Shaping a minibinder against a PAS domain

The target surface covered by the binder ran from a helical stretch, across a loop, to the exposed face of several strands. It offered hydrophobic side chains interspersed with histidines and charged residues. The target was a PAS domain S-box protein from Enterobacteriaceae, possibly a single domain of it.

Target sequence: MLDEMILLQLPDVLIVTDIQGKIIRWNEAATAFLGYSECDAKGHDLNLIIPPNLREAHWRGFHMAVTSGAMSHERAPVLTGMLHQEGQRVFAHLSFGLIKDKHDVVCAVVAVARPEQPRLT

The binder was a 72-residue miniprotein that met this surface with its first two helices.

Starting sequence: SRAREAVIDASAKLAAGDVDFYRLLQLAFRYIEGRDTPAREELERILEESGNPEGARELRRAIRRAAREARR

The predicted pose of the binder on its target:
């Protein structure tokens, strides 16, 4: 199916969670950027890839957005750090979206991230 | 860079109550990378209203360093 191939092979990182933040989609770009295979990432919450000192701030914003049905910031990407499987912090421009069902109830959260290009030195 | 990491870390510490972490980052980096003056003015309003003068001072310092670094 072309739709499934597009999601899997999107050049940017694509991660989808349920409303508790449990990972339910993880594309090839996410593996290339963060190290975890889809198999290893699915079922974990986003703490898997969030540096510990950022977790409280992340989850506060996540739960407020899910509860209210709205993002508290503009949809434009924001630079933040993420935690690679090998333990280093890697950086990406991150955008969030709320996925709503036909009753306008939030049912999933999508994150799209563009890895920050490393310095060419 | 370490300056950009400091902005991220300081923003996470300041994020409390109605102050969203990702909004702080968005405003800070618009100023740092693009000299977006309206973004800086909005950020200052948030910092003044935060009730956390120490956190605000830390974030301002980090932003100044990152902005200097971005100019080279």

The structures and outcomes described here were all computed predictions, with no measured affinities behind them. Each variant was made from the best design so far, called the reference, and compared with it.

1. Changing glutamine 26 to methionine, in the binder's second helix, left the ranking about the same. The glutamine had rested against the target's His73, Glu74 and Val78 and hydrogen-bonded to the backbone of Glu74 and Ala76. Methionine touched His73 and Ala76 without those bonds, and the binder's Arg30 lost its salt bridge to target Glu74. These polar contacts seemed dispensable, but the starting design remained the reference.

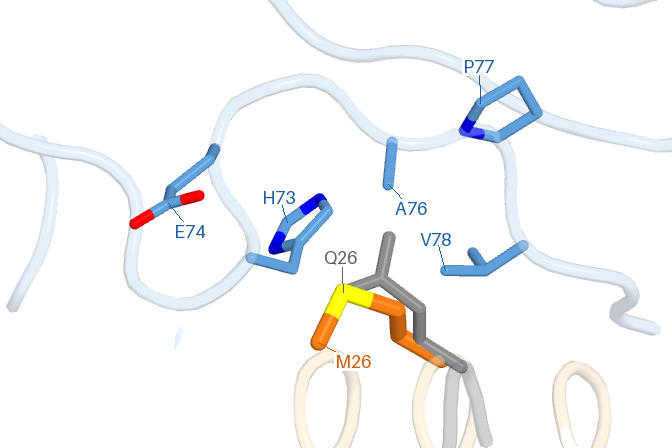
Glutamine 26 to methionine, with the old side chain in gray, the new one in orange, and target residues including His73, Glu74 and Ala76 in blue. Dashes in these pictures mark polar contacts in a single prediction; the description keeps to bonds found in a majority of the models.

2. The variant taking tyrosine 22 to serine, also in the second helix, ranked far worse. Tyrosine had hydrogen-bonded to the target's His58 and lain against His73, Val78 and Phe96. With serine, the binder could not be placed reliably. Serine kept a hydroxyl, so the ring's bulk and reach were probably what was missing.

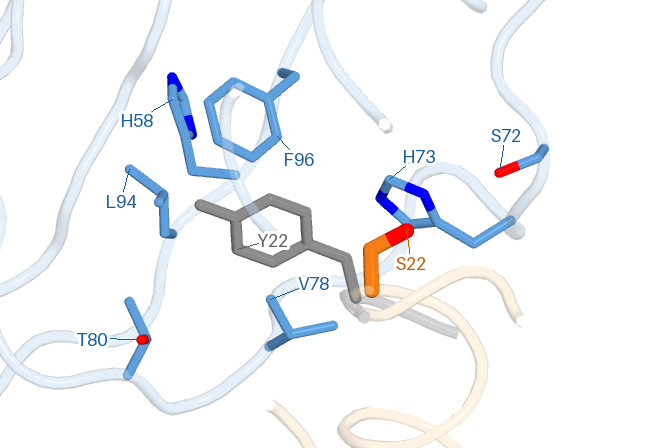
Tyrosine 22 to serine, laid onto the reference pose, with target His58, His73, Val78 and Phe96.

3. Further along that helix, arginine 30 to alanine made little difference to the ranking. The salt bridge to the target's Glu74 disappeared, and alanine found no lasting partner. The bridge apparently contributed little, as often happens when water competes for the charges.

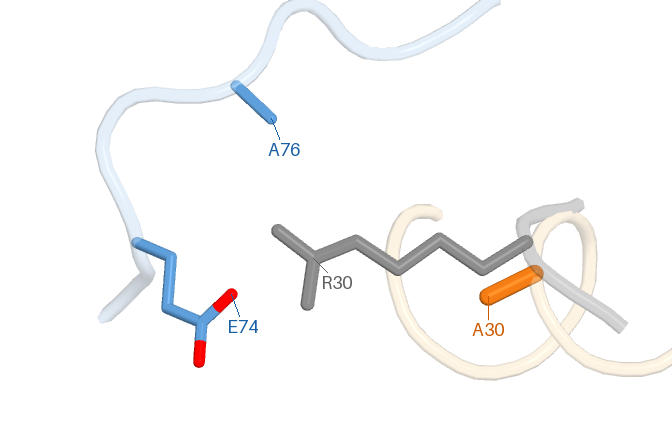
Arginine 30 to alanine, with target Glu74 and Ala76.

4. A change of glycine 17 to tryptophan, in the loop between the binder's first two helices, ranked far worse. Glycine had only grazed the target's Arg60 and Met64, and the variant gave no trustworthy model of the complex. The large ring may have crowded the target, or the turn may have needed glycine's backbone freedom.

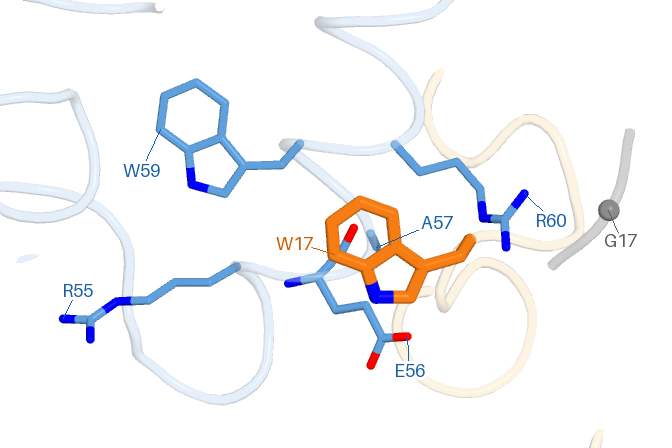
Glycine 17 to tryptophan, laid onto the reference pose, with target Glu56, Ala57 and Arg60.

5. Changing arginine 30 to glutamate reversed a charge on the second helix, and the variant ranked about level with the reference. The bridge to target Glu74 was lost with nothing in its place, as was the hydrogen bond from the binder's Gln26 to the backbone of target Ala76. Together with the alanine result, this suggested that charge mattered little here.

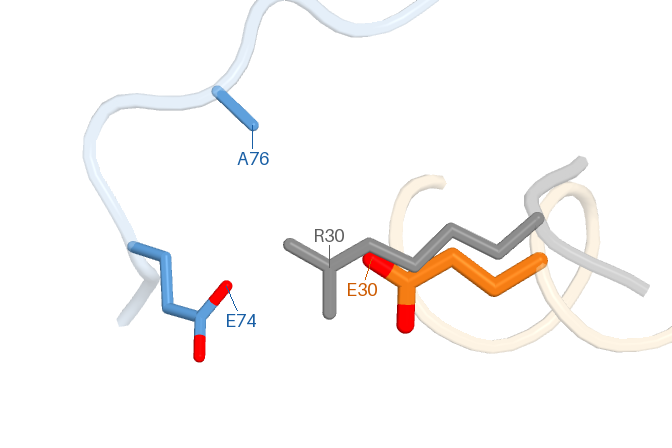
Arginine 30 to glutamate, with target Glu74 and Ala76.

6. In the binder's connecting loop, valine 19 to proline ranked worse. Neither residue kept up any contact with the target, so the contacts did not explain the result. Proline restricts the backbone and may have distorted the approach to the second helix.

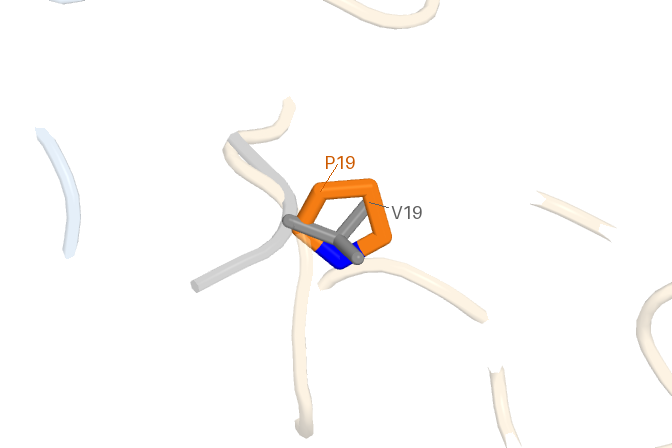
Valine 19 to proline, with no target residue near enough to be drawn.

7. The ranking held roughly steady with phenylalanine 29 to histidine, in the second helix. Phenylalanine had leaned on the target's Leu79, whereas histidine merely brushed His93. The binder also lost the salt bridge from Arg4 to target Glu116 and the hydrogen bond from Gln26 to the backbone of target Ala76. Why these losses were tolerated was unclear.

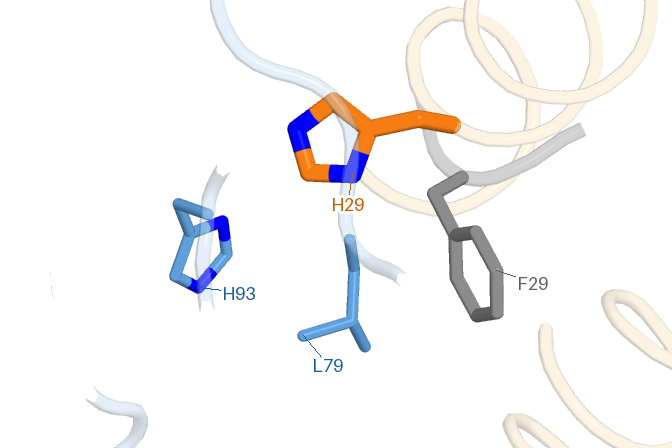
Phenylalanine 29 to histidine, with target Leu79 and His93.

8. In the binder's first helix, arginine 4 to methionine ranked worse. Methionine preserved the packing against the target's Leu79 but could not form the salt bridge to Glu116. That pointed to a role for positive charge, though only tentatively, since the previous variant had lost the same bridge without penalty.

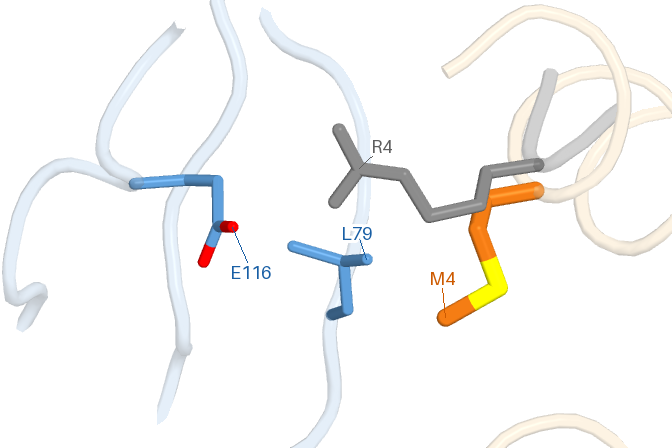
Arginine 4 to methionine, with target Leu79 and Glu116.

9. Taking phenylalanine 21 to isoleucine, at the start of the second helix, gave a worse ranking. The ring had covered the target's Leu54 and Ala57, but isoleucine reached only Ala57. New hydrogen bonds joined the binder's Ala16 backbone to target Arg60 and the binder's Asp20 to target His73, yet they apparently could not replace the hydrophobic packing.

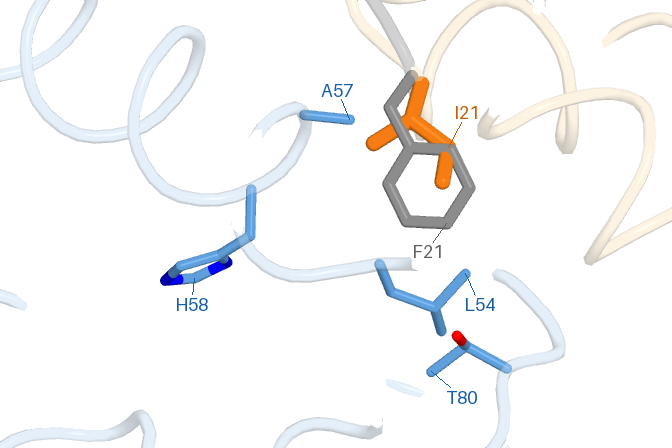
Phenylalanine 21 to isoleucine, with target Leu54, Ala57, His58 and Thr80.

10. Changing glutamate 5 to tryptophan, in the first helix, ranked better. Glutamate had packed only against the target's Phe91, while tryptophan spread over Gly81, Arg89 and Phe91. Its flat ring probably suited the space above a glycine, flanked by an aromatic ring and arginine's long side chain. The binder's Arg4 also gained contact with target Phe91, and its Leu25 with target Thr80. This variant became the reference.

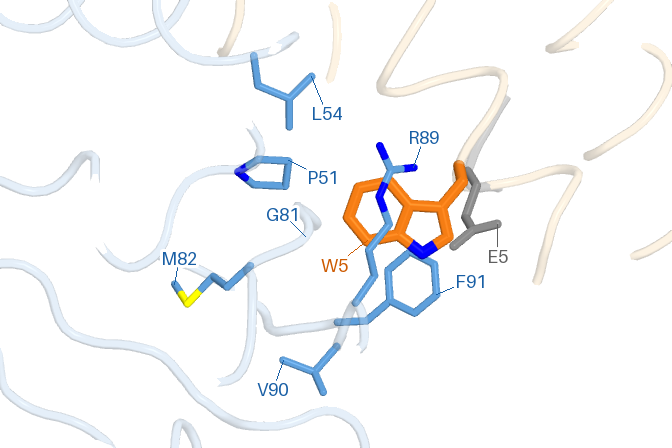
Glutamate 5 to tryptophan, with target residues including Gly81, Arg89 and Phe91.

11. Near the end of the first helix, alanine 15 to valine ranked about the same as the new reference and was not kept. Alanine's backbone had hydrogen-bonded to the target's Arg60, whereas valine sat against target Ala57. One modest contact seemed to have been traded for another.

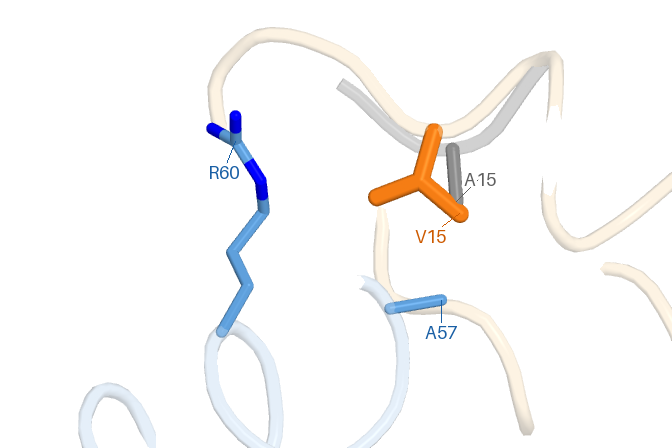
Alanine 15 to valine, with target Ala57 and Arg60.

12. At the binder's amino terminus, serine 1 to phenylalanine ranked far worse. Serine had scarcely reached the target's Phe91, and phenylalanine settled against it. The contacts gave no reason for the drop, a reminder that added packing need not improve a design.

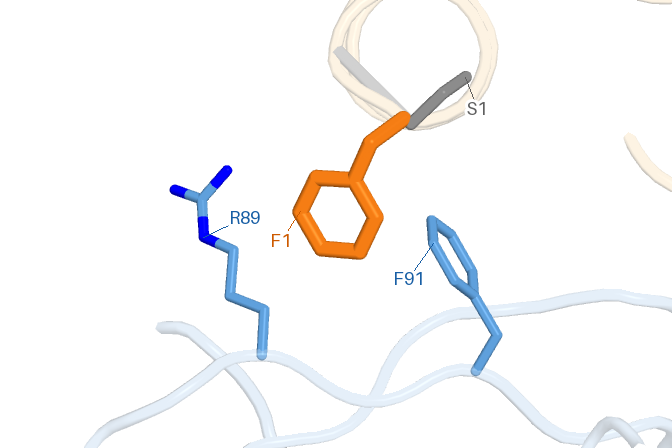
Serine 1 to phenylalanine, with target Arg89 and Phe91.

13. The variant taking isoleucine 8 to histidine, in the first helix, ranked better. Histidine retained the contacts with the target's Leu54, Thr80 and Phe91, added Gly81, and hydrogen-bonded to the backbone of Leu79 and Gly81. It probably helped by filling the same space while satisfying polar groups on the strand. Elsewhere, the binder's Trp5 reached target Pro51 and its Glu33 hydrogen-bonded to target His93, although its Leu25 left target Thr80 and its Arg72 approached the like charge of target Arg119. His8 joined Trp5 in the reference.

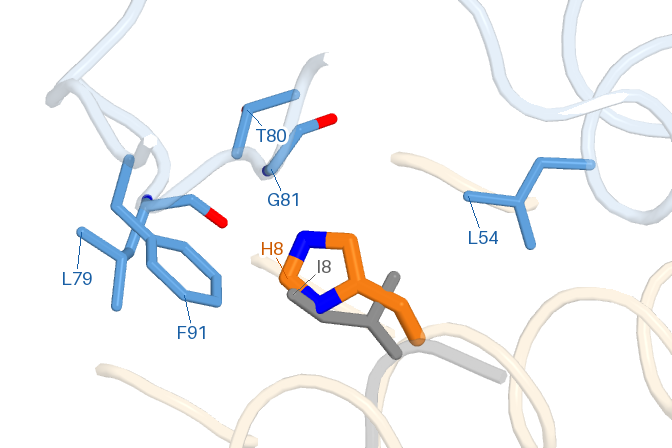
Isoleucine 8 to histidine, with target Leu54, Leu79, Thr80, Gly81 and Phe91.

14. Changing arginine 4 to lysine left the ranking essentially unchanged. Lysine reproduced the packing against the target's Leu79 and Phe91 and the salt bridge to Glu116, while the binder's Arg72 no longer lay close to target Arg119. Set beside the methionine variant, this suggested that either long, positive side chain would serve. The reference kept arginine.

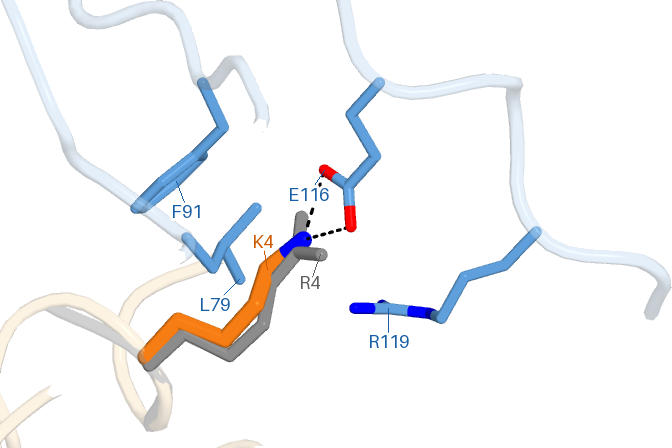
Arginine 4 to lysine, with target Leu79, Phe91, Glu116 and Arg119.

15. In the second helix, leucine 25 to phenylalanine ranked far worse. Leucine had nestled against the target's Val78, and with phenylalanine no dependable arrangement of the complex emerged. The rigid ring may have been too large for the space against the strand.

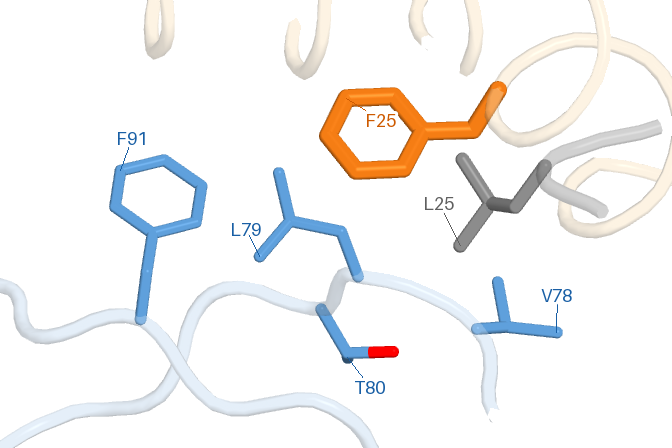
Leucine 25 to phenylalanine, with target Val78, Leu79, Thr80 and Phe91.

16. A change of tryptophan 5 to valine ranked worse. In the reference, tryptophan had spanned the target's Pro51, Gly81, Met82, Arg89 and Phe91, but valine held only Arg89 and Phe91. The binder's His8 also lost touch with target Leu54. Hydrophobic character alone seemed insufficient, and with both valine and glutamate falling short, the ring's breadth was the likely advantage.

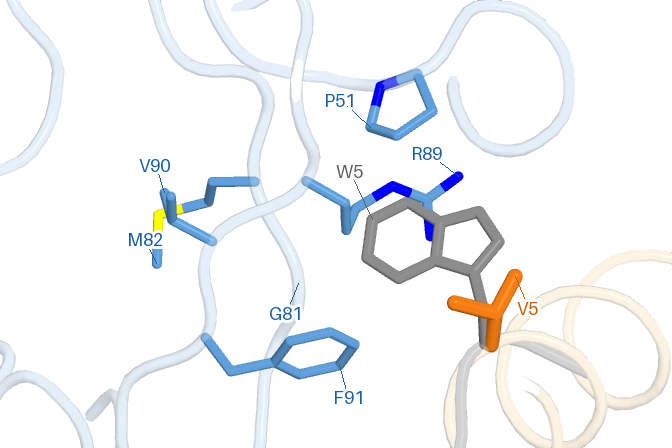
Tryptophan 5 to valine, with target Pro51, Gly81, Met82, Arg89 and Phe91.

17. Changing leucine 25 to valine produced a worse ranking. Valine still touched the target's Val78, but the binder's Arg4 came away from target Leu79, while its Arg23 gained a salt bridge to target Glu74. The shorter, branched residue may have altered the binder's seating or suited the helix less well. With phenylalanine also disfavored, the position appeared to need something close to leucine's shape.

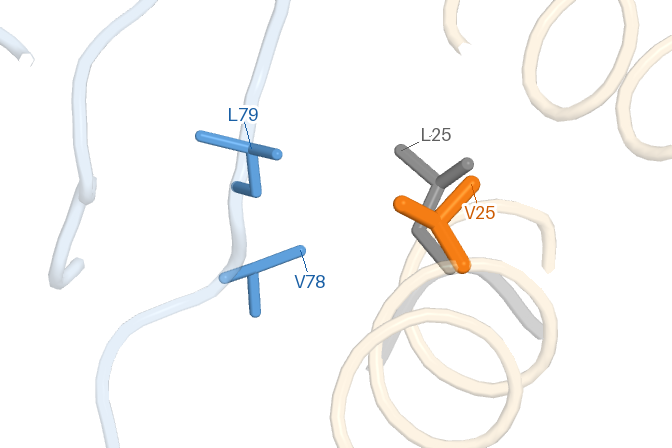
Leucine 25 to valine, with target Val78 and Leu79.

18. In the first helix, alanine 12 to tyrosine ranked far worse. Alanine's methyl group had sat against the target's Leu54, and the tyrosine variant could not be positioned with confidence. The two proteins probably approached too closely here to admit a ring.

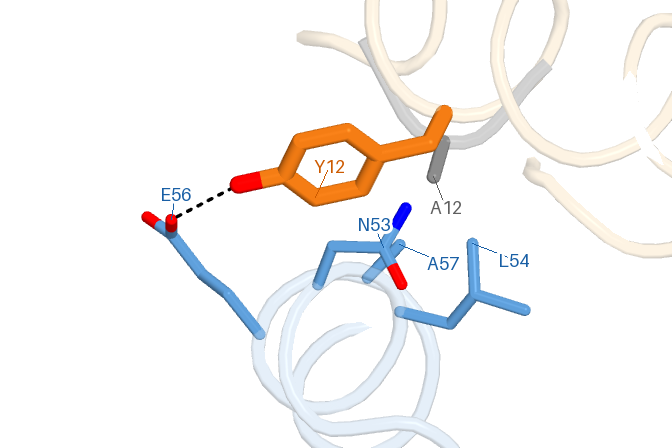
Alanine 12 to tyrosine, with target Asn53, Leu54, Glu56 and Ala57.

The best design overall was variant 13, carrying glutamate 5 to tryptophan and isoleucine 8 to histidine. It ranked better than the start, and its interface was predicted with confidence.

Final sequence: SRARWAVHDASAKLAAGDVDFYRLLQLAFRYIEGRDTPAREELERILEESGNPEGARELRRAIRRAAREARR

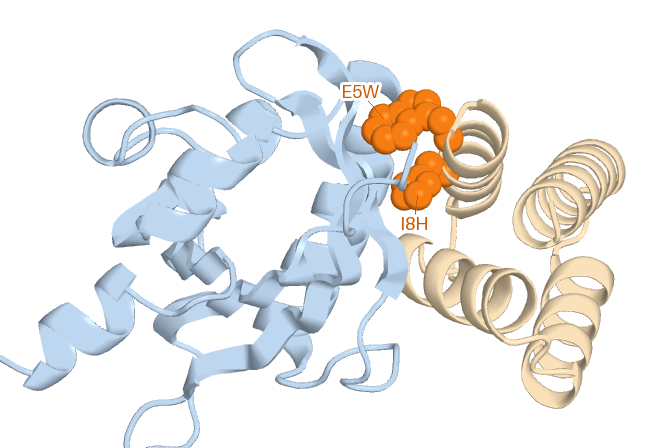
The whole final complex, with the target in pale blue, the binder in pale orange and the changed side chains, Trp5 and His8, as orange spheres.

On the binder's first helix, the predictions favored a broad aromatic ring at position 5, over the target's Gly81, Arg89 and Phe91, and a histidine at position 8 that both packed and hydrogen-bonded to the strand backbone. They also preferred a long, positive side chain at position 4, near target Glu116, and a small one at position 12, against target Leu54.

On the second helix, they favored phenylalanine at position 21 for the target's Leu54 and Ala57, tyrosine at position 22 among target His58, His73 and Phe96, and leucine at position 25 against target Val78. Binder positions 26, 29 and 30 tolerated the changes tried. The changes to avoid, by these predictions, were bulky rings at binder positions 1, 12, 17 and 25, proline at 19, loss of the charge at 4, and smaller side chains at 5, 21, 22 and 25.